The site to be covered on this death domain-containing protein from Amphimedon queenslandica is a largely helical surface where nonpolar side chains lie among charged ones. A binder has to bury the former without stripping the latter of water and leaving them unpaired. All structures and effects on binding described here are a prediction model's plausible estimates, not measurements.

Target sequence: MASFGAISILYGRTLNIGDLDEVIALLERHNYSKASYNRLGLRLKISQNTLEKIKKDYREVDPCFTECLASWLRKADGVKKPTIGTLIAALRGIGENAVADGIDRERQ

Starting nanobody: QVQLQESGGGLVQPGGSLRLSCAASGRTSSILTLGWFRQAPGKGREFVASIQWFGDSTDYTDSVKGRFTISRDNAKNTMYLQMNNLKPEDTATYYCARSYASEPVSSISEYYHWGQGTQVTVSS

Folding the sequences together gives this model.
Amino acid sequence: MASFGAISILYGRTLNIGDLDEVIALLERHNYSKASYNRLGLRLKISQNTLEKIKKDYREVDPCFTECLASWLRKADGVKKPTIGTLIAALRGIGENAVADGIDRERQ
Amino acid sequence: QVQLQESGGGLVQPGGSLRLSCAASGRTSSILTLGWFRQAPGKGREFVASIQWFGDSTDYTDSVKGRFTISRDNAKNTMYLQMNNLKPEDTATYYCARSYASEPVSSISEYYHWGQGTQVTVSS
Repeated sequence: MASFGAISILYGRTLNIGDLDEVIALLERHNYSKASYNRLGLRLKISQNTLEKIKKDYREVDPCFTECLASWLRKADGVKKPTIGTLIAALRGIGENAVADGIDRERQ
Repeated sequence: QVQLQESGGGLVQPGGSLRLSCAASGRTSSILTLGWFRQAPGKGREFVASIQWFGDSTDYTDSVKGRFTISRDNAKNTMYLQMNNLKPEDTATYYCARSYASEPVSSISEYYHWGQGTQVTVSS
């Protein structure tokens, strides 16, 4: 059951790079468009310099989005605690409220 | 999640060639780097080659440079290892693996998801 797997594994702890596939799956099943990855990355505290390098290196939205999340989970740029909570807050901060609401409901 | 499956192994004479394939399935959009490792009988698993999934960067262990070529076809979700001028010391089980690194890496500790392996035997 897709509704049980992802969030229960991720809830209540600091995430790491091994969680990348599950975090992507979570965002995808709540219809995150990926095109806003730059704005999401900034809210997750990834620097503009890092995001510019990602865009230059990968160019296309999908790999840029993947590398942005990977950078966050590696704690790039001094990121301290990547968590589902900080992901939800970042999504709301860029106006992805439906995505954030969907993820938040999985925690209940 | 990503699943990996190797194929293309076999028995070949010294000087011969084989092409290994590593088919990826599942969440392939999360793949950043793939690699090939090999394990000879009684030995540890060692790095052979790795490649960026969305770029052109590659890395090879010294003993295969000039003989092996790693490549990828993103449309088929498949990585390849073309092995030319094979030698008895290339005999091993070959594994493909995925890393979360954004560039080729040679350390086994950087690799997470692994295929089941395919046997390559080079003997006269």

Residues are numbered sequentially along each chain, not by an antibody scheme. In the binder's first loop, CDR1, Arg27 lies across target Asp21, Ile24 and Ala25 and forms a salt bridge with target Glu28. Binder Ser30 hydrogen-bonds to target Asp21, while binder Ser29 and Leu32 meet target Thr66. In CDR2, Phe54 rests against target Tyr58 and Pro63. In CDR3, Arg98 pairs with target Asp21, Tyr100 covers target Ile17, Gly18 and Leu20, and backbone hydrogen bonds link Tyr100 and Ser102 to target Arg74 and Tyr58, respectively.

## Candidate 1

F54M+A101I is predicted to be very harmful. Methionine replaces the ring lying against target Tyr58 and Pro63, and isoleucine adds bulk where binder Ala101 only grazes target Arg74. The complex cannot be modelled reliably, so the new contacts are unknown and either mutation could be responsible.

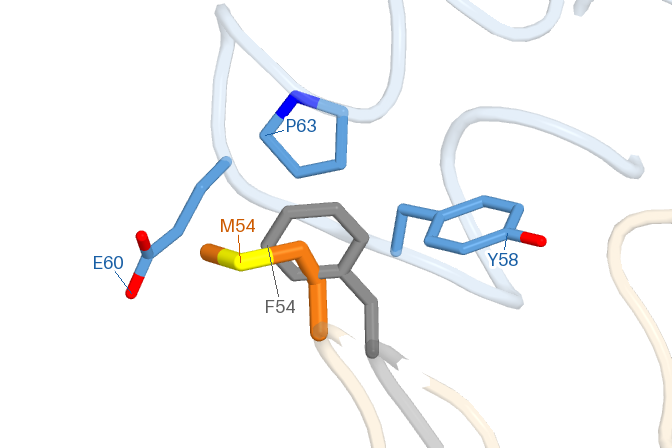
F54M is shown with the old side chain in gray, the new one in orange, and target Tyr58, Glu60 and Pro63 in blue. Dashes in these pictures mark polar contacts in a single prediction; the text follows the consensus of the predictions, so the two can differ.

## Candidate 2

The prediction for R27F+Y112D is that it harms binding. Phenylalanine cannot reproduce the salt bridge from binder Arg27 to target Glu28, and aspartate puts a charge where binder Tyr112 brushes target Ile17. No dependable binding geometry emerges to show which matters more.

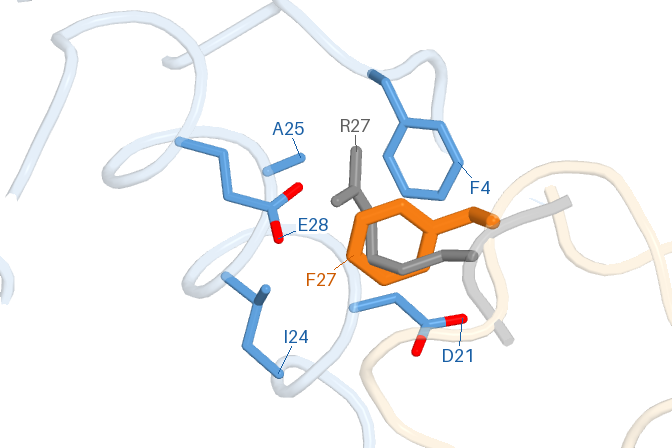
R27F is shown with target Phe4, Asp21, Ile24, Ala25 and Glu28.

## Candidate 3

S30V+F54Y is predicted to be helpful, and both mutations are carried forward. Binder Val30 trades the serine's hydrogen bond to target Asp21 for packing against that residue and Ile24, both of which binder Arg27 gives up. Binder Tyr54 keeps the ring contacts with target Tyr58 and Pro63. A small nonpolar side chain plausibly suits the neighbouring isoleucine, but the two mutations' contributions cannot be separated.

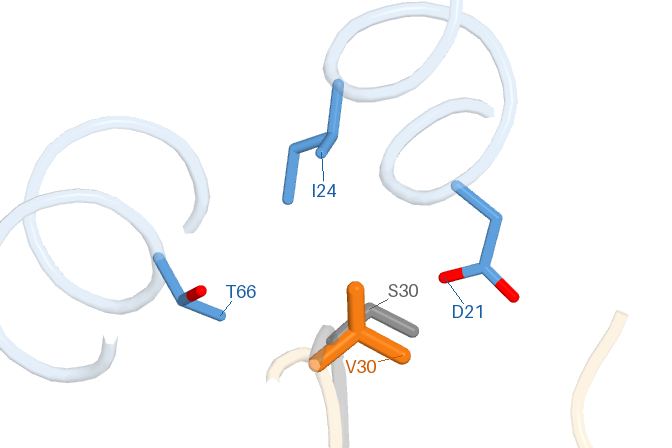
S30V is shown beside target Asp21, Ile24 and Thr66.

## Candidate 4

Against the new best design so far, Y54L+H113T is predicted to be very harmful. Leucine removes the flat ring from target Tyr58 and Pro63, and threonine replaces a histidine in marginal contact with target Asp21. The binder's placement becomes uncertain, so the lost ring is only a suspected cause.

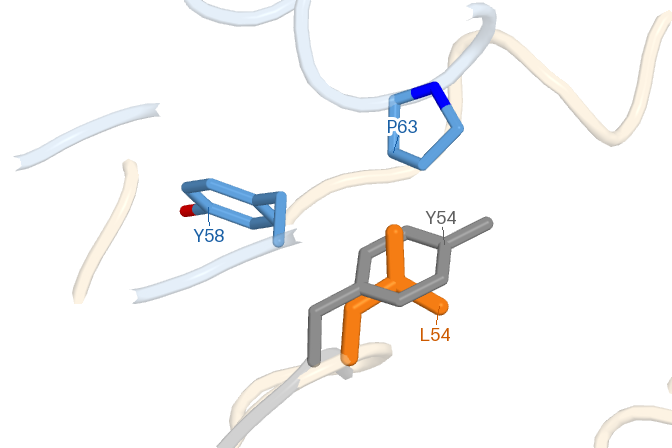
Y54L is shown with target Tyr58 and Pro63.

## Candidate 5

Y54F+Y100N is expected to do severe harm, and it yields no trustworthy complex. Phenylalanine at binder position 54 makes the same contacts as tyrosine in the starting design, which directs suspicion to position 100. A short, polar asparagine would probably cover target Ile17, Gly18 and Leu20 poorly.

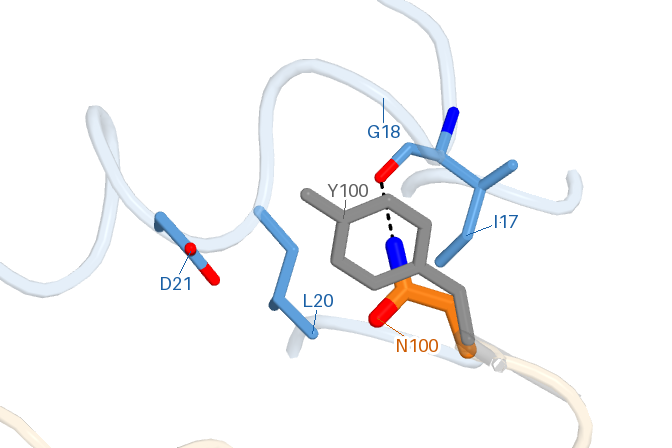
Y100N is shown with target Ile17, Gly18, Leu20 and Asp21.

## Candidate 6

For R27L+S102V, the predicted effect is strongly harmful. Leucine lacks the charge that pairs binder Arg27 with target Glu28. Valine places a nonpolar group where binder Ser102 now skims target Tyr58, Glu67 and Arg74. Both are plausible costs, but the modelled arrangement is too uncertain to confirm either.

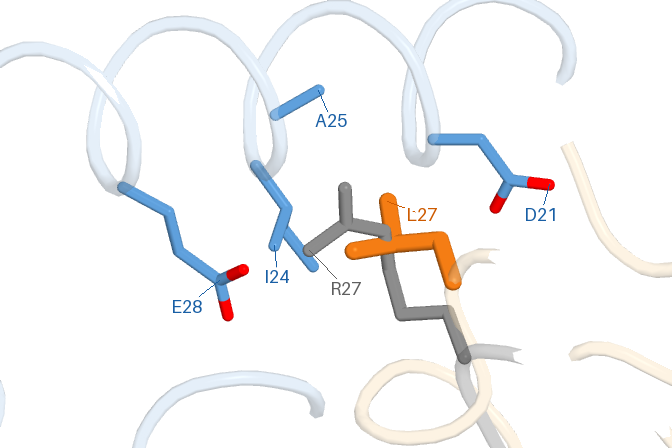
R27L is shown with target Asp21, Ile24, Ala25 and Glu28.

## Candidate 7

V30H alone is predicted to be very harmful. Binder Val30 fits against target Asp21 and Ile24, whereas the histidine variant cannot be placed with confidence. The larger, more polar ring probably does not suit this space.

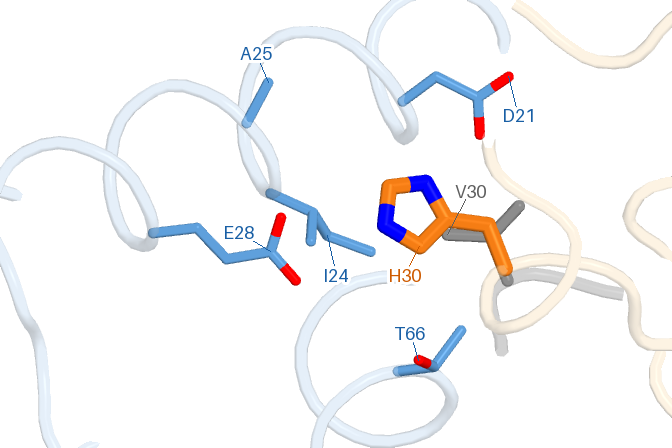
V30H is shown among target Asp21, Ile24, Ala25, Glu28 and Thr66.

## Candidate 8

S29T+Y54I comes out as harmful in the prediction. Binder Thr29 loses the serine's backbone hydrogen bond to target Thr66 and retains only a glancing contact. Binder Ile54 still meets target Tyr58 but no longer rests on Pro63. Either loss could contribute.

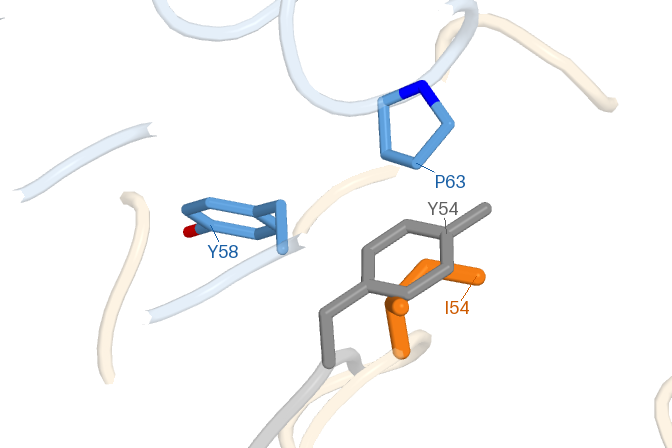
Y54I is shown beside target Tyr58 and Pro63.

## Candidate 9

On its own, Y54M is predicted to be harmful. Methionine scarcely reaches target Tyr58 and Pro63, where tyrosine packs against both. This isolated change suggests that a broad, rigid aromatic face matches those two target rings better than a flexible chain does.

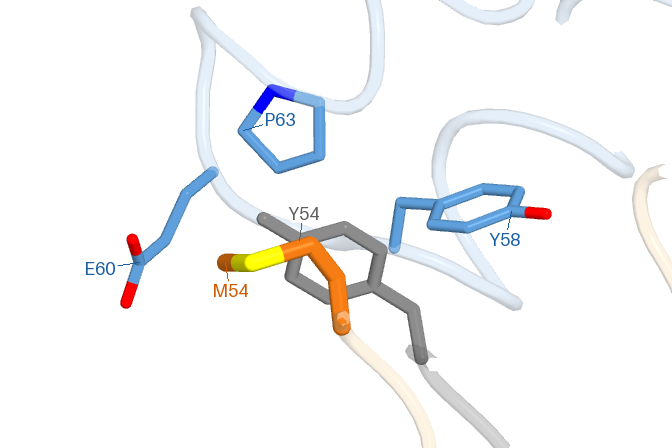
Y54M is shown with target Tyr58, Glu60 and Pro63.

## Candidate 10

Y54A+S102D is computed to be highly harmful, with no credible binding geometry. Alanine is too short to replace the ring against target Tyr58 and Pro63. Binder Asp102 might also be repelled by target Glu67, although the nearby target Arg74 makes the net effect of that charge unclear.

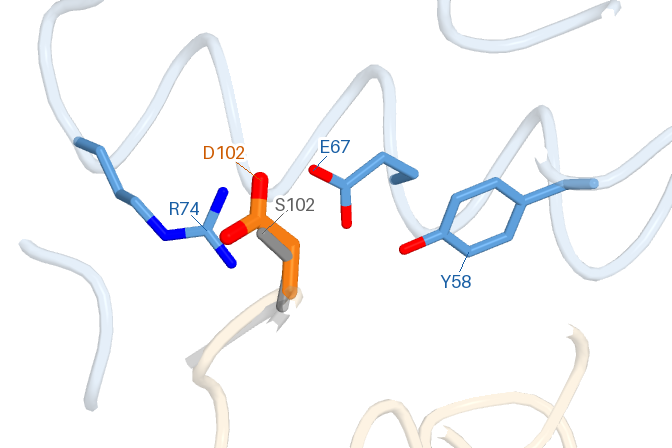
S102D is shown with target Tyr58, Glu67 and Arg74.

## Candidate 11

S29Y is predicted to be very helpful and joins the best design so far. Binder Tyr29 keeps the serine's backbone hydrogen bond to target Thr66 and adds packing against target Ile24, Glu28, Lys34, Asp62 and Phe65, plus a hydrogen bond to Glu28. Binder Arg27 also gains packing against target Ile24 and Glu28. Tyrosine seems to suit this mixed patch because its ring covers nonpolar surface while its hydroxyl can satisfy a carboxylate.

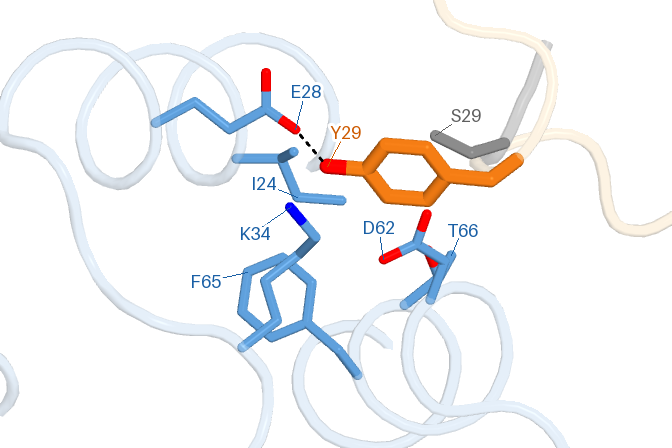
S29Y is shown among target Ile24, Glu28, Lys34, Asp62, Phe65 and Thr66.

## Candidate 12

With R27A+Y100W, the predicted harm is large. Binder Ala27 loses the arginine's salt bridge and all its packing along target Ile24, Ala25 and Glu28. Binder Trp100 keeps target Ile17 and Gly18 and the backbone hydrogen bond to Arg74, but loses Leu20. More contacts disappear at position 27, though both mutations may share the cost.

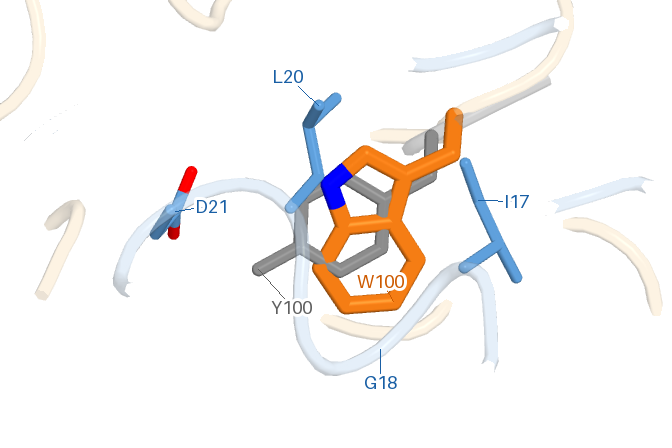
Y100W is shown with target Ile17, Gly18, Leu20 and Asp21.

## Candidate 13

E110Q+Y112P is predicted to help, and both mutations are kept. Neither CDR3 position holds a steady contact with the target before or after, so contacts do not explain the gain. Removing a negative charge may favor approach to an acidic site, or proline may stiffen the loop, but both ideas are conjecture.

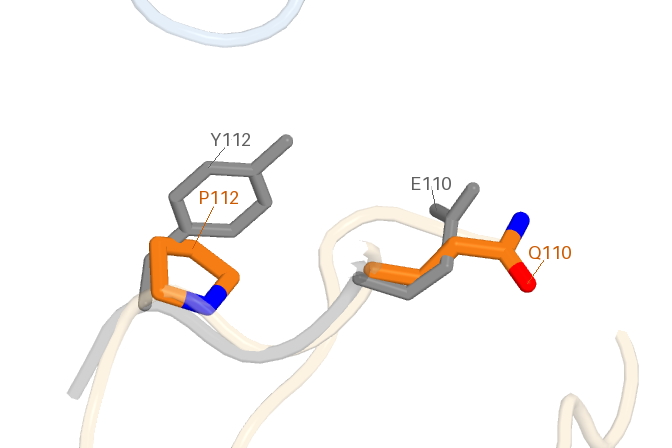
E110Q+Y112P is shown with no target residue close enough to draw.

## Candidate 14

Y100F is predicted to be harmless but no improvement, so tyrosine stays. Binder Phe100 packs against the same target residues, Ile17, Gly18, Leu20 and Asp21, and preserves the backbone hydrogen bond to target Arg74. The hydroxyl appears dispensable here.

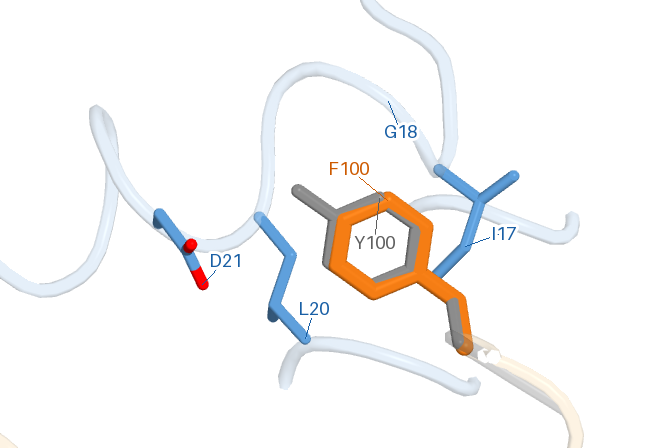
Y100F is shown with target Ile17, Gly18, Leu20 and Asp21.

## Candidate 15

The single mutation Y29V is expected to be very harmful. Valine retains none of the tyrosine's contacts, and binder Arg27 loses target Ala25 and its salt bridge to Glu28. New contacts from binder Val30 to target Leu20 and Asp21, and from binder Ser102 to target Glu67, do not compensate. The tyrosine may therefore help position the rest of CDR1.

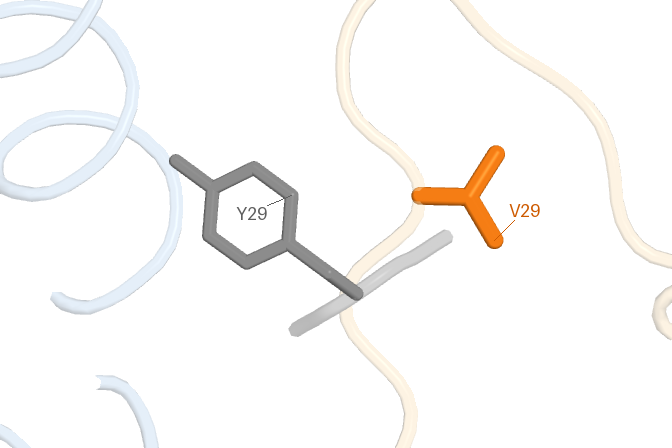
Y29V is shown with the old binder laid onto the new pose and no target residue near enough to draw.

## Candidate 16

R27L+A101D has a harmful predicted effect. Binder Leu27 preserves the packing against target Ile24 and Ala25 but cannot pair with Glu28. Binder Asp101, like the alanine, only grazes target Arg74, and binder Tyr29 loses its backbone hydrogen bond to target Thr66. Packing alone may be insufficient at position 27, although the aspartate could also contribute.

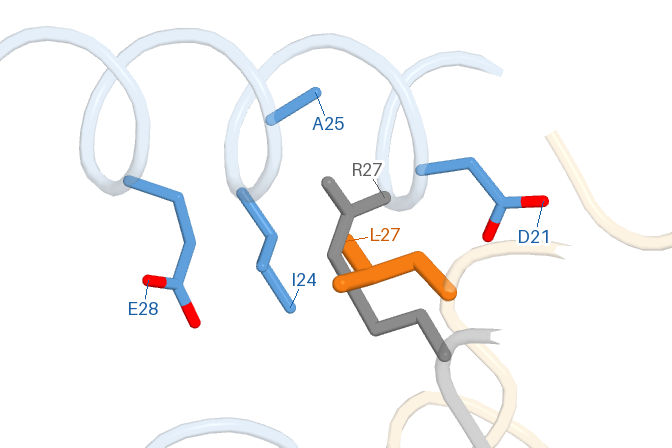
R27L is shown beside target Asp21, Ile24, Ala25 and Glu28.

## Candidate 17

V30K+H113N is predicted to be very harmful. Binder Lys30 keeps contact with target Ile24 and gains a salt bridge to target Asp21, which also gains a hydrogen bond with binder Tyr100 but loses its faint contact with binder position 113. Meanwhile, binder Tyr29 stops packing against target Ile24 and Glu28, and binder Arg27 leaves target Ala25. The long lysine may gain its ion pair at its neighbours' expense, though its effect is not isolated.

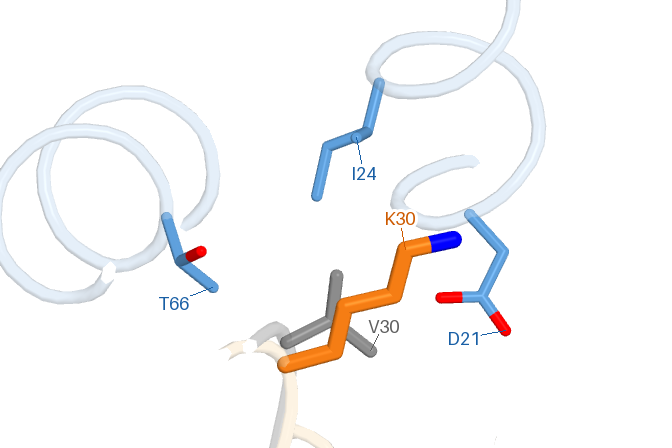
V30K is shown with target Asp21, Ile24 and Thr66.

## The resulting design

The best design overall is candidate 13, which carries S29Y+S30V+F54Y+E110Q+Y112P. It is predicted to be far better than the starting nanobody, and its interface is modelled with confidence.

Final sequence: QVQLQESGGGLVQPGGSLRLSCAASGRTYVILTLGWFRQAPGKGREFVASIQWYGDSTDYTDSVKGRFTISRDNAKNTMYLQMNNLKPEDTATYYCARSYASEPVSSISQYPHWGQGTQVTVSS

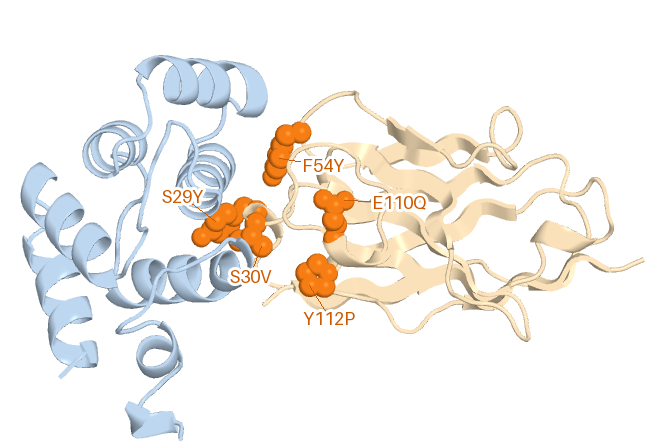
The final complex is shown with the target in pale blue, the binder in pale orange, and side chains that differ from the start as orange spheres.

The predictions favor a binder with aromatic side chains at positions 29, 54 and 100. Tyr29 has the clearest support, covering target Ile24 and Phe65 while hydrogen-bonding to target Glu28. Position 54 favors a ring against target Tyr58 and Pro63, and position 100 accepts tyrosine or phenylalanine over target Ile17, Gly18 and Leu20. A compact valine suits binder position 30. Binder Arg27 appears valuable for pairing with target Glu28, although it is only ever replaced alongside another mutation. Binder Arg98 and Leu32 complete the interface at target Asp21 and Thr66 and remain untested.

The predictions disfavor small branched residues at binder position 29, nonaromatic residues at 54 and probably 100, larger polar residues at 30, and probably the loss of positive charge at 27. They also suggest that an added salt bridge is a poor trade when it comes with a loss of packing in CDR1.